The target was ferritin from Mesoaciditogaceae.

Target sequence: MVNLEELLGVALKIEGSGYAFYSELASRSSGKNKKLFQSLADQEREHAKIFEKIVSESKENNGLEPLNEEAVGYLRIFAETSIFPEIEKGVPADLKEALELALDVEKDSVVFYEELLKYVPQKETVQKIVEEEKKHFKDILKMIETNGK

Starting antibody Fv, numbered sequentially along each chain: VH: EVQLVESGGGLVQPGRSLRLSCAASGFDFSKYDMHWVRQAPGKGLEWVSGIFYNGEYAGYADSVKGRFIISRDNAKNSLHLQMNSLRVEDTALYYCAKADDSESDSGSFVDTERFDVWGQGTTVTVSS VL: QSVLTQPPSVSGAPGQRVTISCTGSSSNIGAGLGVHWYQQLPGTAPKLLIYDNNKRPSGVPDRFSGSKSGTSASLAITGLQAEDEADYYCQSSFSDDYSIVFGGGTRLTVL

Computed backbone of the complex, before any changes:
């Protein structure tokens, strides 16, 4: 049985993994790249705090909309088959390889959060996170262009 | 032709403010980090500040931190430097500079930006 | 005192070879951060001369060359010409911050 709290738990795992991933890239990086990855890591941490607050609010307010088991079950399966395998790979030693993995995770996160948006009452807050993840995708893509020569 | 044109310099008293501008043309401004570099009369080059291509992060030299604010407007292809609480030691020729990233091998985490295009500079004189 | 140390001046006769040193530390050049060199002719803006330690931009003669070893970098000019009389600056960055640092500059005089 999948409920909204379980889907928010998936979001927390995604953001926590993103924080750890970008923090590791920052630790390996110097100068501009260190600050860029630290900024990405900080934003992932702020997103995690936002999802933690949404979880807390959902527990205090028993008025959340009922979940459609079929639709919500699809999101859990998507996380288990696509997102979790990506985030469990760890951080590649090669920067281009790491950026390509980050790009896949950012893309899959946007897909997950856009579907999650249909079920959370905090529409504007989650929509802002969706837009920030799309921006992360664009920033990663620009870094790939620079390193790809 | 890639071109950077600074403006907004002048003579001001200590404690006052000035705002410098840099108009960019001939390249996709939104793809490149931009910097201010100054040169006091008869002295060497001193980095002042830099801002990421997307405007989301800025760095400052210790000598100007808390007093100067760098910004960019990618829609107008302009770079700016708000200089507050000006001091006599801020007297210099201020250059606008376009940055480019290292051409390191793929997989390098090390990047030292280089300045491939410079403006002519705008003079700021801080004097009582 | 500059974080990147350069000699204040060097000189050479036409046709000779000169070198200009740039000495940093383990937090910049020694951490693998690249070194760039700029030429500033009197009354003009700086011009990029060498980047990423030893690469030349298009239009820079091959008598200009750069190298890096340990915490130091060097600019070499061979076949010295009168028009090489200028100020030369090395530039790098720091491993732990988004900051740029220039050397103090070297005045090259052609005798």
């Amino acid at each position: 049985m999948v409920n909204l709290e379980e889907l928010l738990g998936v979001a927390l795992k995604i953001e926590g993994s993103g924080y750890a991933f970008y923090s590791e890239l920052a630790s390996r990086s110097s100068g501009k790249n260190k600050k860029l990855f630290q900024s990405l890591a900080d934003q992932e941490r702020e997103h995690a705090k936002i999802f933690e607050k949404i979880v807390s609010e959902s527990k205090e307010n028993n008025g959340l909309e009922p979940l459609n088991e079929e639709a919500v079950g699809y999101l859990r399966i998507f996380a288990e088959t696509s997102i979790f395998p990506e985030i469990e790979k760890g951080v590649p030693a090669d920067l281009k390889e790491a950026l390509e993995l980050a790009l896949d995770v950012e893309k899959d996160s946007v897909v997950f959060y856009e579907e999650l948006l249909k079920y959370v009452p905090q529409k504007e807050t989650v929509q802002k996170i969706v837009e920030e993840e799309k921006k992360h995708f664009k920033d990663i893509l620009k870094m790939i262009e620079t390193n790809g020569k | 032709e890639v071109q950077l044109v600074e403006s907004g310099g002048g003579l001001v008293q200590p404690g006052r403010s000035l705002r410098l501008s840099c108009a960019a043309s001939g390249f996709d401004f939104s793809k490149y980090d931009m910097h201010w570099v100054r040169q006091a009369p008869g002295k060497g080059l001193e980095w002042v500040s830099g801002i990421f291509y997307n405007g989301e992060y800025a760095g400052y030299a210790d000598s100007v931190k808390g007093r100067f604010i760098i910004s960019r407007d990618n829609a107008k292809n302009s770079l700016h430097l708000q200089m507050n609480s000006l001091r006599v030691e801020d007297t210099a020729l201020y250059y606008c500079a376009k940055a480019d990233d290292s051409e390191s091998d793929s997989g390098s985490f090390v990047d030292t930006e280089r300045f491939d295009v410079w403006g002519q500079g705008t003079t700021v004189t801080v004097s009582s | 005192q500059s974080v990147l140390t350069q000699p204040p001046s060097v000189s050479g006769a036409p046709g000779q070879r000169v070198t200009i040193s740039c000495t940093g530390s383990s937090s910049n050049i020694g951490a693998g951060l690249g070194v760039h060199w700029y030429q500033q002719l009197p009354g003009t803006a700086p011009k990029l001369l060498i980047y990423d330690n030893n690469k030349r931009p298009s239009g820079v003669p091959d008598r200009f060359s750069g190298s890096k070893s340990g915490t130091s970098a060097s600019l070499a000019i061979t076949g010295l010409q009168a028009e090489d009389e200028a100020d030369y600056y090395c530039q790098s960055s720091f491993s732990d911050d988004y900051s740029i640092v220039f050397g103090g500059g070297t005045r090259l005089t052609v005798l």

All structures and effects on binding described here were computed rather than measured.

The first variant combined heavy p.Tyr53Arg with light p.Ser95Asn and p.Asp97Trp, and was predicted to be strongly deleterious. Heavy Tyr53 had hydrogen-bonded to target Asp139 and rested against Lys142, while light Ser95 had shared a backbone hydrogen bond with target Gly31. Light Asp97 had only grazed the surface. No reliable complex emerged, so the cause remained open, and the starting sequence stayed the working design.

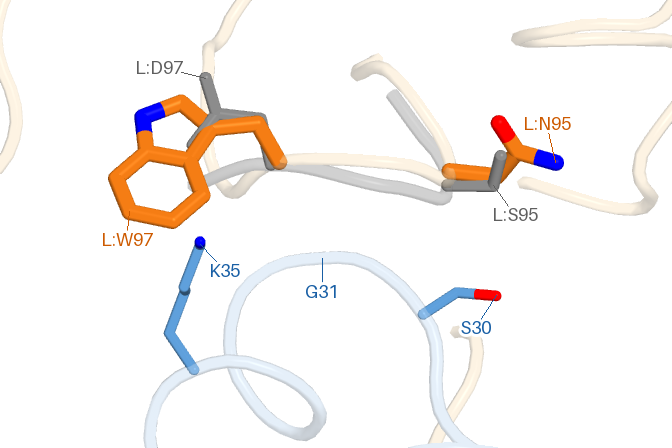
Light p.Asp97Trp and p.Ser95Asn are overlaid on the earlier pose near target Ser30, Gly31 and Lys35, with old side chains gray, new ones orange and target residues blue. Here and below, any dashes link polar atoms that lie close in one sampled model; the description keeps to bonds found in a majority of the models.

Heavy p.Lys31Tyr, in CDR-H1, was predicted to be beneficial. The lysine had made no lasting contact, whereas the tyrosine lay against target Lys142, formed a backbone hydrogen bond with it and hydrogen-bonded to target Glu145. A ring tipped with a hydroxyl probably suited this helical surface, which offered both a lysine's hydrocarbon stem and a carboxylate. The edit entered the working design.

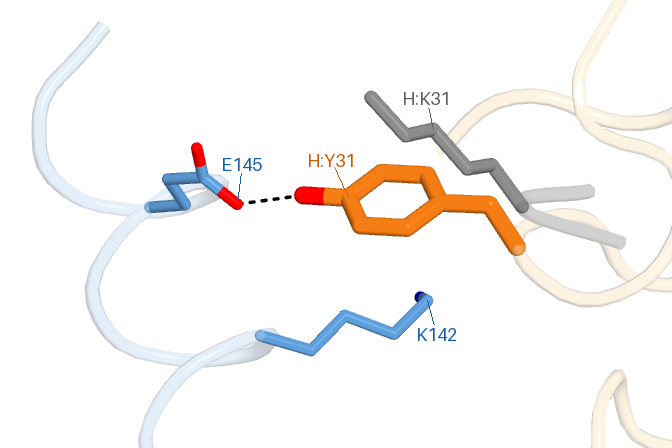
Heavy p.Lys31Tyr is shown with target Lys142 and Glu145.

In CDR-H3, heavy p.Val110Lys was predicted to be deleterious and was dropped. Valine had skimmed target Ser30 and Asn33, and lysine skimmed only Ser30. Elsewhere, packing shifted and heavy Tyr31 lost its backbone hydrogen bond, but the local contacts did not explain the result.

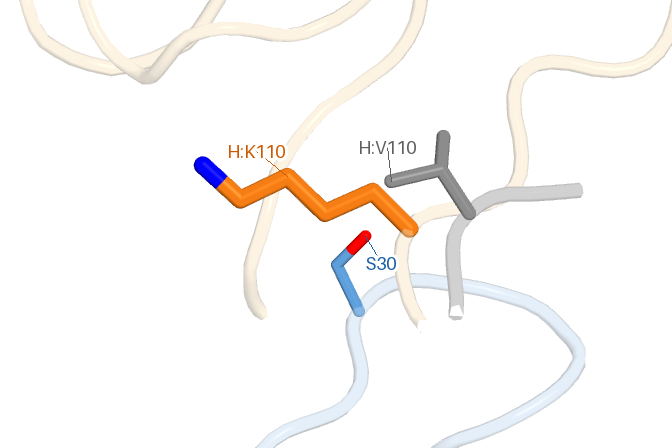
Heavy p.Val110Lys is shown beside target Ser30.

The prediction for heavy p.Glu56Ser, in CDR-H2, was neutral. Glutamate had formed a salt bridge with target Lys135 and a hydrogen bond with Gln43, but sat near the target's negatively charged Asp139. Serine merely brushed target Ser39. Relief from repulsion may have offset the lost bonds, and the working design kept glutamate.

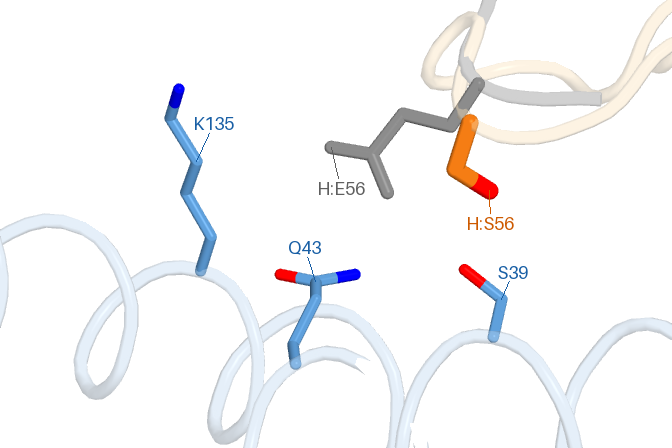
Heavy p.Glu56Ser is shown with target Ser39, Gln43 and Lys135.

Together, heavy p.Tyr53Ile, heavy p.Ser106Tyr and light p.Asp97His were predicted to be highly deleterious and were discarded. Branched isoleucine could supply neither the flat ring nor the hydroxyl that heavy Tyr53 had presented to target Lys142 and Asp139. With three edits and no dependable structure, however, that explanation was tentative.

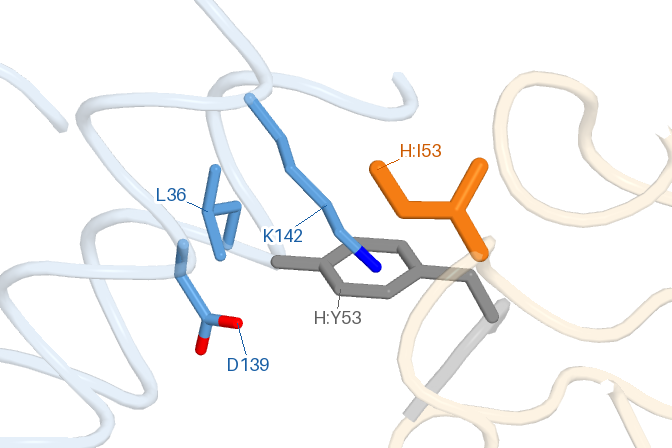
Heavy p.Tyr53Ile is shown with target Leu36, Asp139 and Lys142.

A charge reversal, heavy p.Glu56Arg, was predicted to be neutral and was not adopted. Arginine preserved the hydrogen bond to target Gln43 and formed a salt bridge with target Asp139 instead of Lys135. With opposite charges side by side, this patch apparently accepted glutamate, serine and arginine about equally.

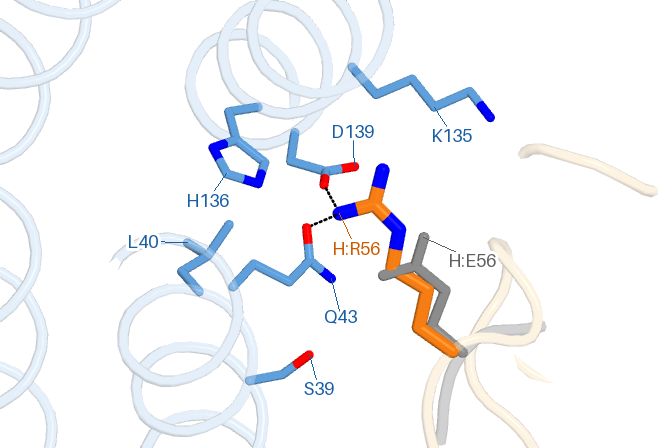
Heavy p.Glu56Arg is shown among target residues including Gln43, Lys135 and Asp139.

The variant carrying heavy p.Ser104Lys, heavy p.Ser106Thr and light p.Tyr98Leu was predicted to be severely deleterious. The two serines had made little or no contact, but light Tyr98 had packed against target Lys32. Losing that ring was a plausible cause, although the variant could not be placed reliably on the target. It was set aside.

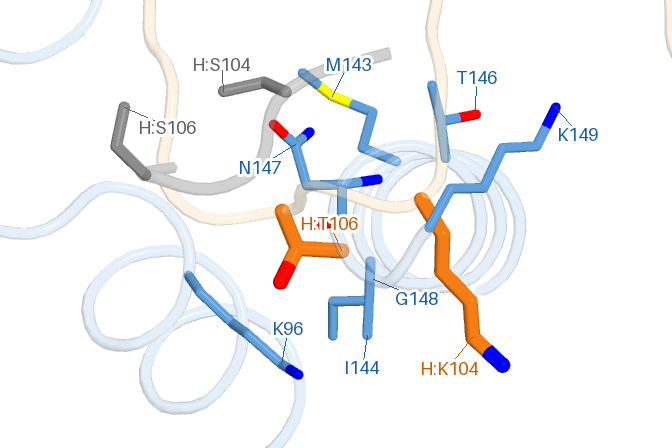
Heavy p.Ser104Lys and p.Ser106Thr are overlaid on the earlier pose near target Lys96, Asn147 and Lys149.

Heavy p.Phe52Trp with light p.Asp97Trp was predicted to be strongly deleterious and was rejected. Heavy Phe52 had nestled against target Lys32, Lys35 and Leu36. The larger indole may have crowded this site, but no trustworthy complex was obtained, and the light-chain edit could also have been responsible.

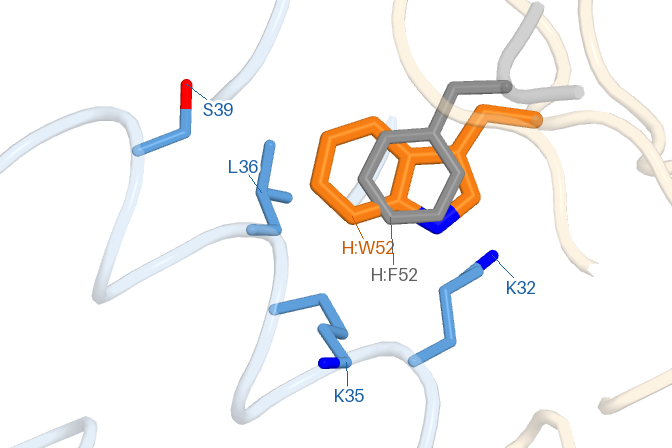
Heavy p.Phe52Trp is shown with target Lys32, Lys35, Leu36 and Ser39.

For heavy p.Phe52Leu, p.Asp105Arg and p.Ser108Asn, the predicted effect was deleterious. Leucine still reached target Lys32 and Leu36 but lost Lys35, suggesting that it covered the helix less fully than phenylalanine. The other new side chains made only glancing contact. Despite some gains elsewhere, backbone hydrogen bonds to target Gly31, Asn33 and Lys142 disappeared. The working design stood.

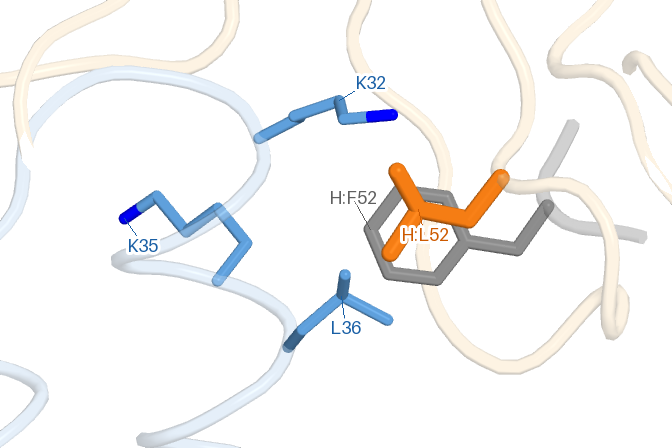
Heavy p.Phe52Leu is shown with target Lys32, Lys35 and Leu36.

In CDR-L3, light p.Phe94Asn and p.Ser95Glu were predicted to be neutral and were not retained. Light residue 94 stayed at the fringe of target Gly31, and light residue 95 kept its hydrogen bond to that glycine. Because the bond joined two backbones, side-chain identity probably mattered little here.

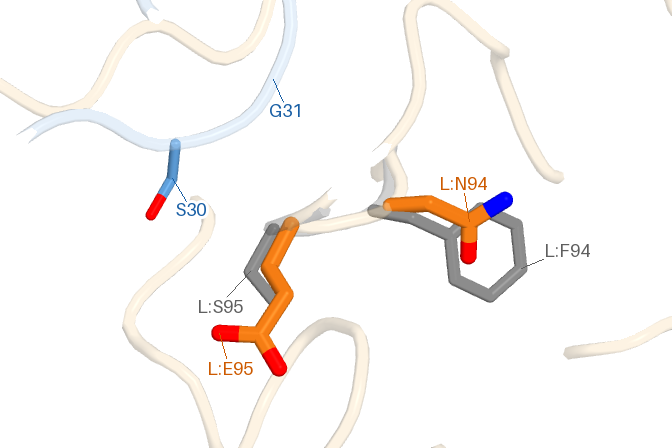
Light p.Ser95Glu and p.Phe94Asn are shown with target Ser30 and Gly31.

Combining heavy p.Tyr53Gln, heavy p.Ser104Leu and light p.Asp97Leu was predicted to be highly deleterious. The variant yielded no credible complex and was abandoned. Glutamine can form hydrogen bonds but lacks the ring that had rested on target Lys142. Yet each removal of that ring had coincided with an edit to the peripheral light Asp97, so their effects could not be separated.

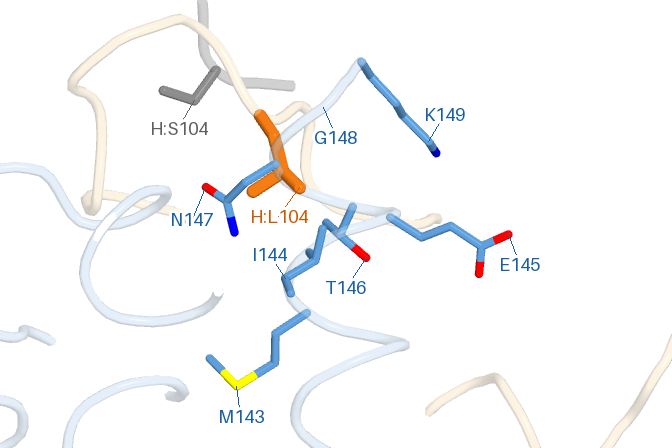
Heavy p.Ser104Leu is overlaid on the earlier pose beside target Met143 through Lys149.

Heavy p.Glu113Ile paired with light p.Tyr98Trp was predicted to be severely deleterious, and neither edit was kept. Both original residues had pressed against target Lys32, and the glutamate had also formed a salt bridge with it. Removing a countercharge while enlarging a ring may have disrupted the lysine's pocket, although the new arrangement could not be modelled with confidence.

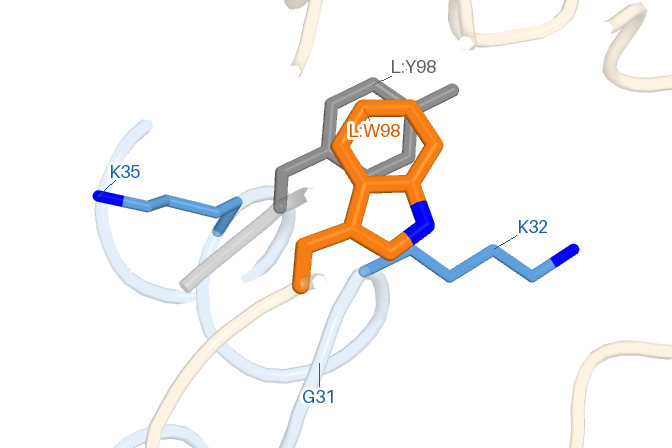
Light p.Tyr98Trp is shown with target Gly31, Lys32 and Lys35.

The prediction for heavy p.Tyr57Lys with p.Gly107Ala was strongly deleterious, leaving the working design unchanged. The tyrosine had leaned on target Lys35, where another lysine might be repelled. The glycine, just within reach of target Asp94 and Leu95, may have allowed a loop shape that alanine hindered. No reliable structure was available to distinguish these possibilities.

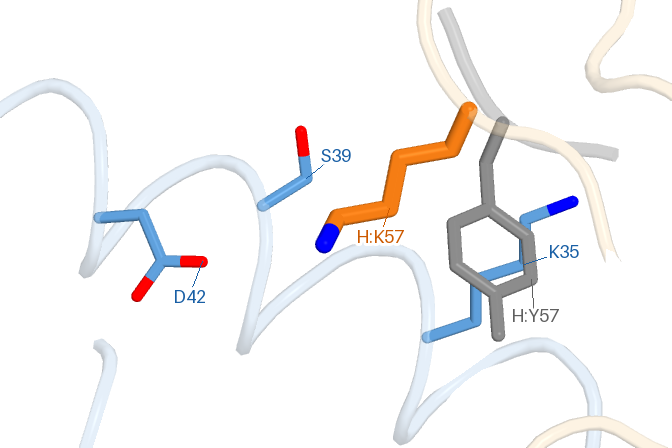
Heavy p.Tyr57Lys is shown with target Lys35, Ser39 and Asp42.

Heavy p.Tyr53Phe, p.Val110Lys and p.Arg114Tyr were jointly predicted to be beneficial, and all joined the working design. Phenylalanine gave up the hydrogen bond to target Asp139 but packed against Asp139, Lys142 and Met143, suggesting that the ring mattered more than the hydroxyl. Heavy Ser30 gained a hydrogen bond to target Lys142 as heavy Tyr31 lost its own, and CDR-H1 packing spread to target Glu145 and Thr146. Heavy Lys110, previously deleterious alone, remained marginal to the interface, and heavy residue 114 made no persistent contact in either form. No single edit could be credited.

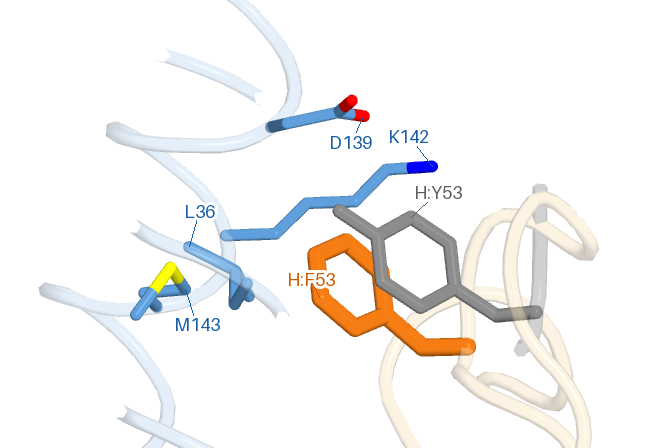
Heavy p.Tyr53Phe is shown with target Leu36, Asp139, Lys142 and Met143.

Within CDR-H3, heavy p.Asp101Tyr and p.Asp111Gly were predicted to be beneficial and were carried forward. Heavy residue 101 exchanged its salt bridge with target Lys32 for a hydrogen bond to target Asn33 and packing against Leu95 and Asn147. Glycine made none of the hydrogen bonds that heavy Asp111 had formed with target Ser30 and Lys32. Because heavy Asp33 and Glu113 still paired with that lysine, the two replaced acids may have been dispensable, leaving tyrosine free to cover more surface. Neither edit was tested alone.

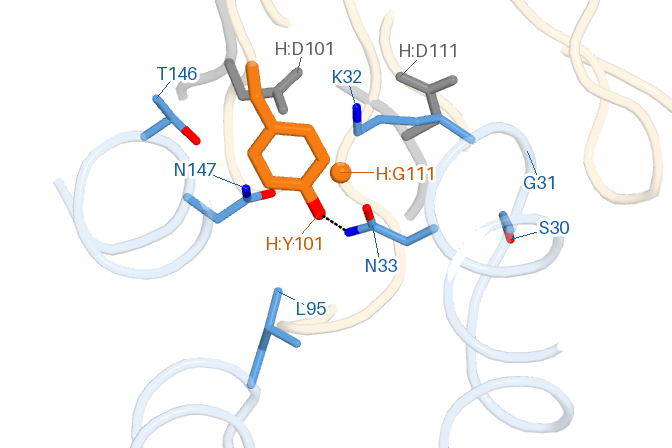
Heavy p.Asp101Tyr and p.Asp111Gly are shown with target residues including Ser30, Lys32, Asn33, Leu95 and Asn147.

The best design overall thus carried heavy p.Lys31Tyr, p.Tyr53Phe, p.Asp101Tyr, p.Val110Lys, p.Asp111Gly and p.Arg114Tyr, with the light chain unchanged. Relative to the start, this set was predicted to be strongly beneficial, and its interface was modelled with confidence.

Final sequence: VH: EVQLVESGGGLVQPGRSLRLSCAASGFDFSYYDMHWVRQAPGKGLEWVSGIFFNGEYAGYADSVKGRFIISRDNAKNSLHLQMNSLRVEDTALYYCAKADYSESDSGSFKGTEYFDVWGQGTTVTVSS VL: QSVLTQPPSVSGAPGQRVTISCTGSSSNIGAGLGVHWYQQLPGTAPKLLIYDNNKRPSGVPDRFSGSKSGTSASLAITGLQAEDEADYYCQSSFSDDYSIVFGGGTRLTVL

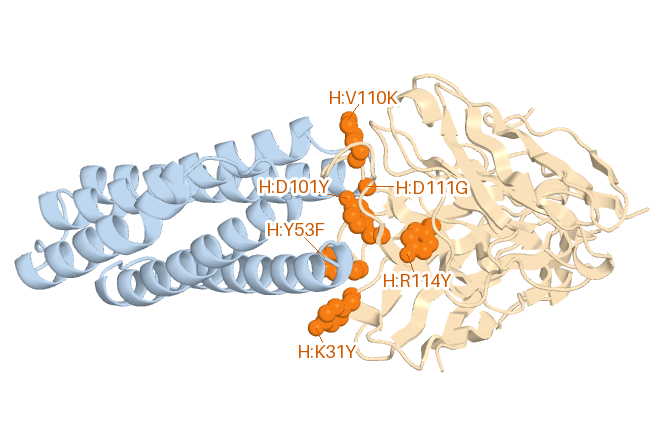
The final complex is shown with the target pale blue, the binder pale orange and side chains that differ from the start as orange spheres.

The predictions favored a binder that enclosed target Lys32 with acids at heavy 33 and 113 and with the rings of heavy Phe52 and light Tyr98. Around this center they favored aromatic coverage: heavy Tyr31 and Phe53 on the target helix bearing Lys142, heavy Tyr57 on target Lys35, and heavy Tyr101 near target Asn33 and Leu95. Heavy Phe109 packed broadly and heavy Asn54 hydrogen-bonded to target Asp139, though neither was varied. Heavy 56 and light 94 tolerated quite different side chains, and light 95 accepted glutamate. The changes to avoid, all inferred from combined edits, were resizing heavy Phe52 or light Tyr98, removing the ring at heavy 53 or 57, losing the charge of heavy Glu113 and possibly replacing light Asp97.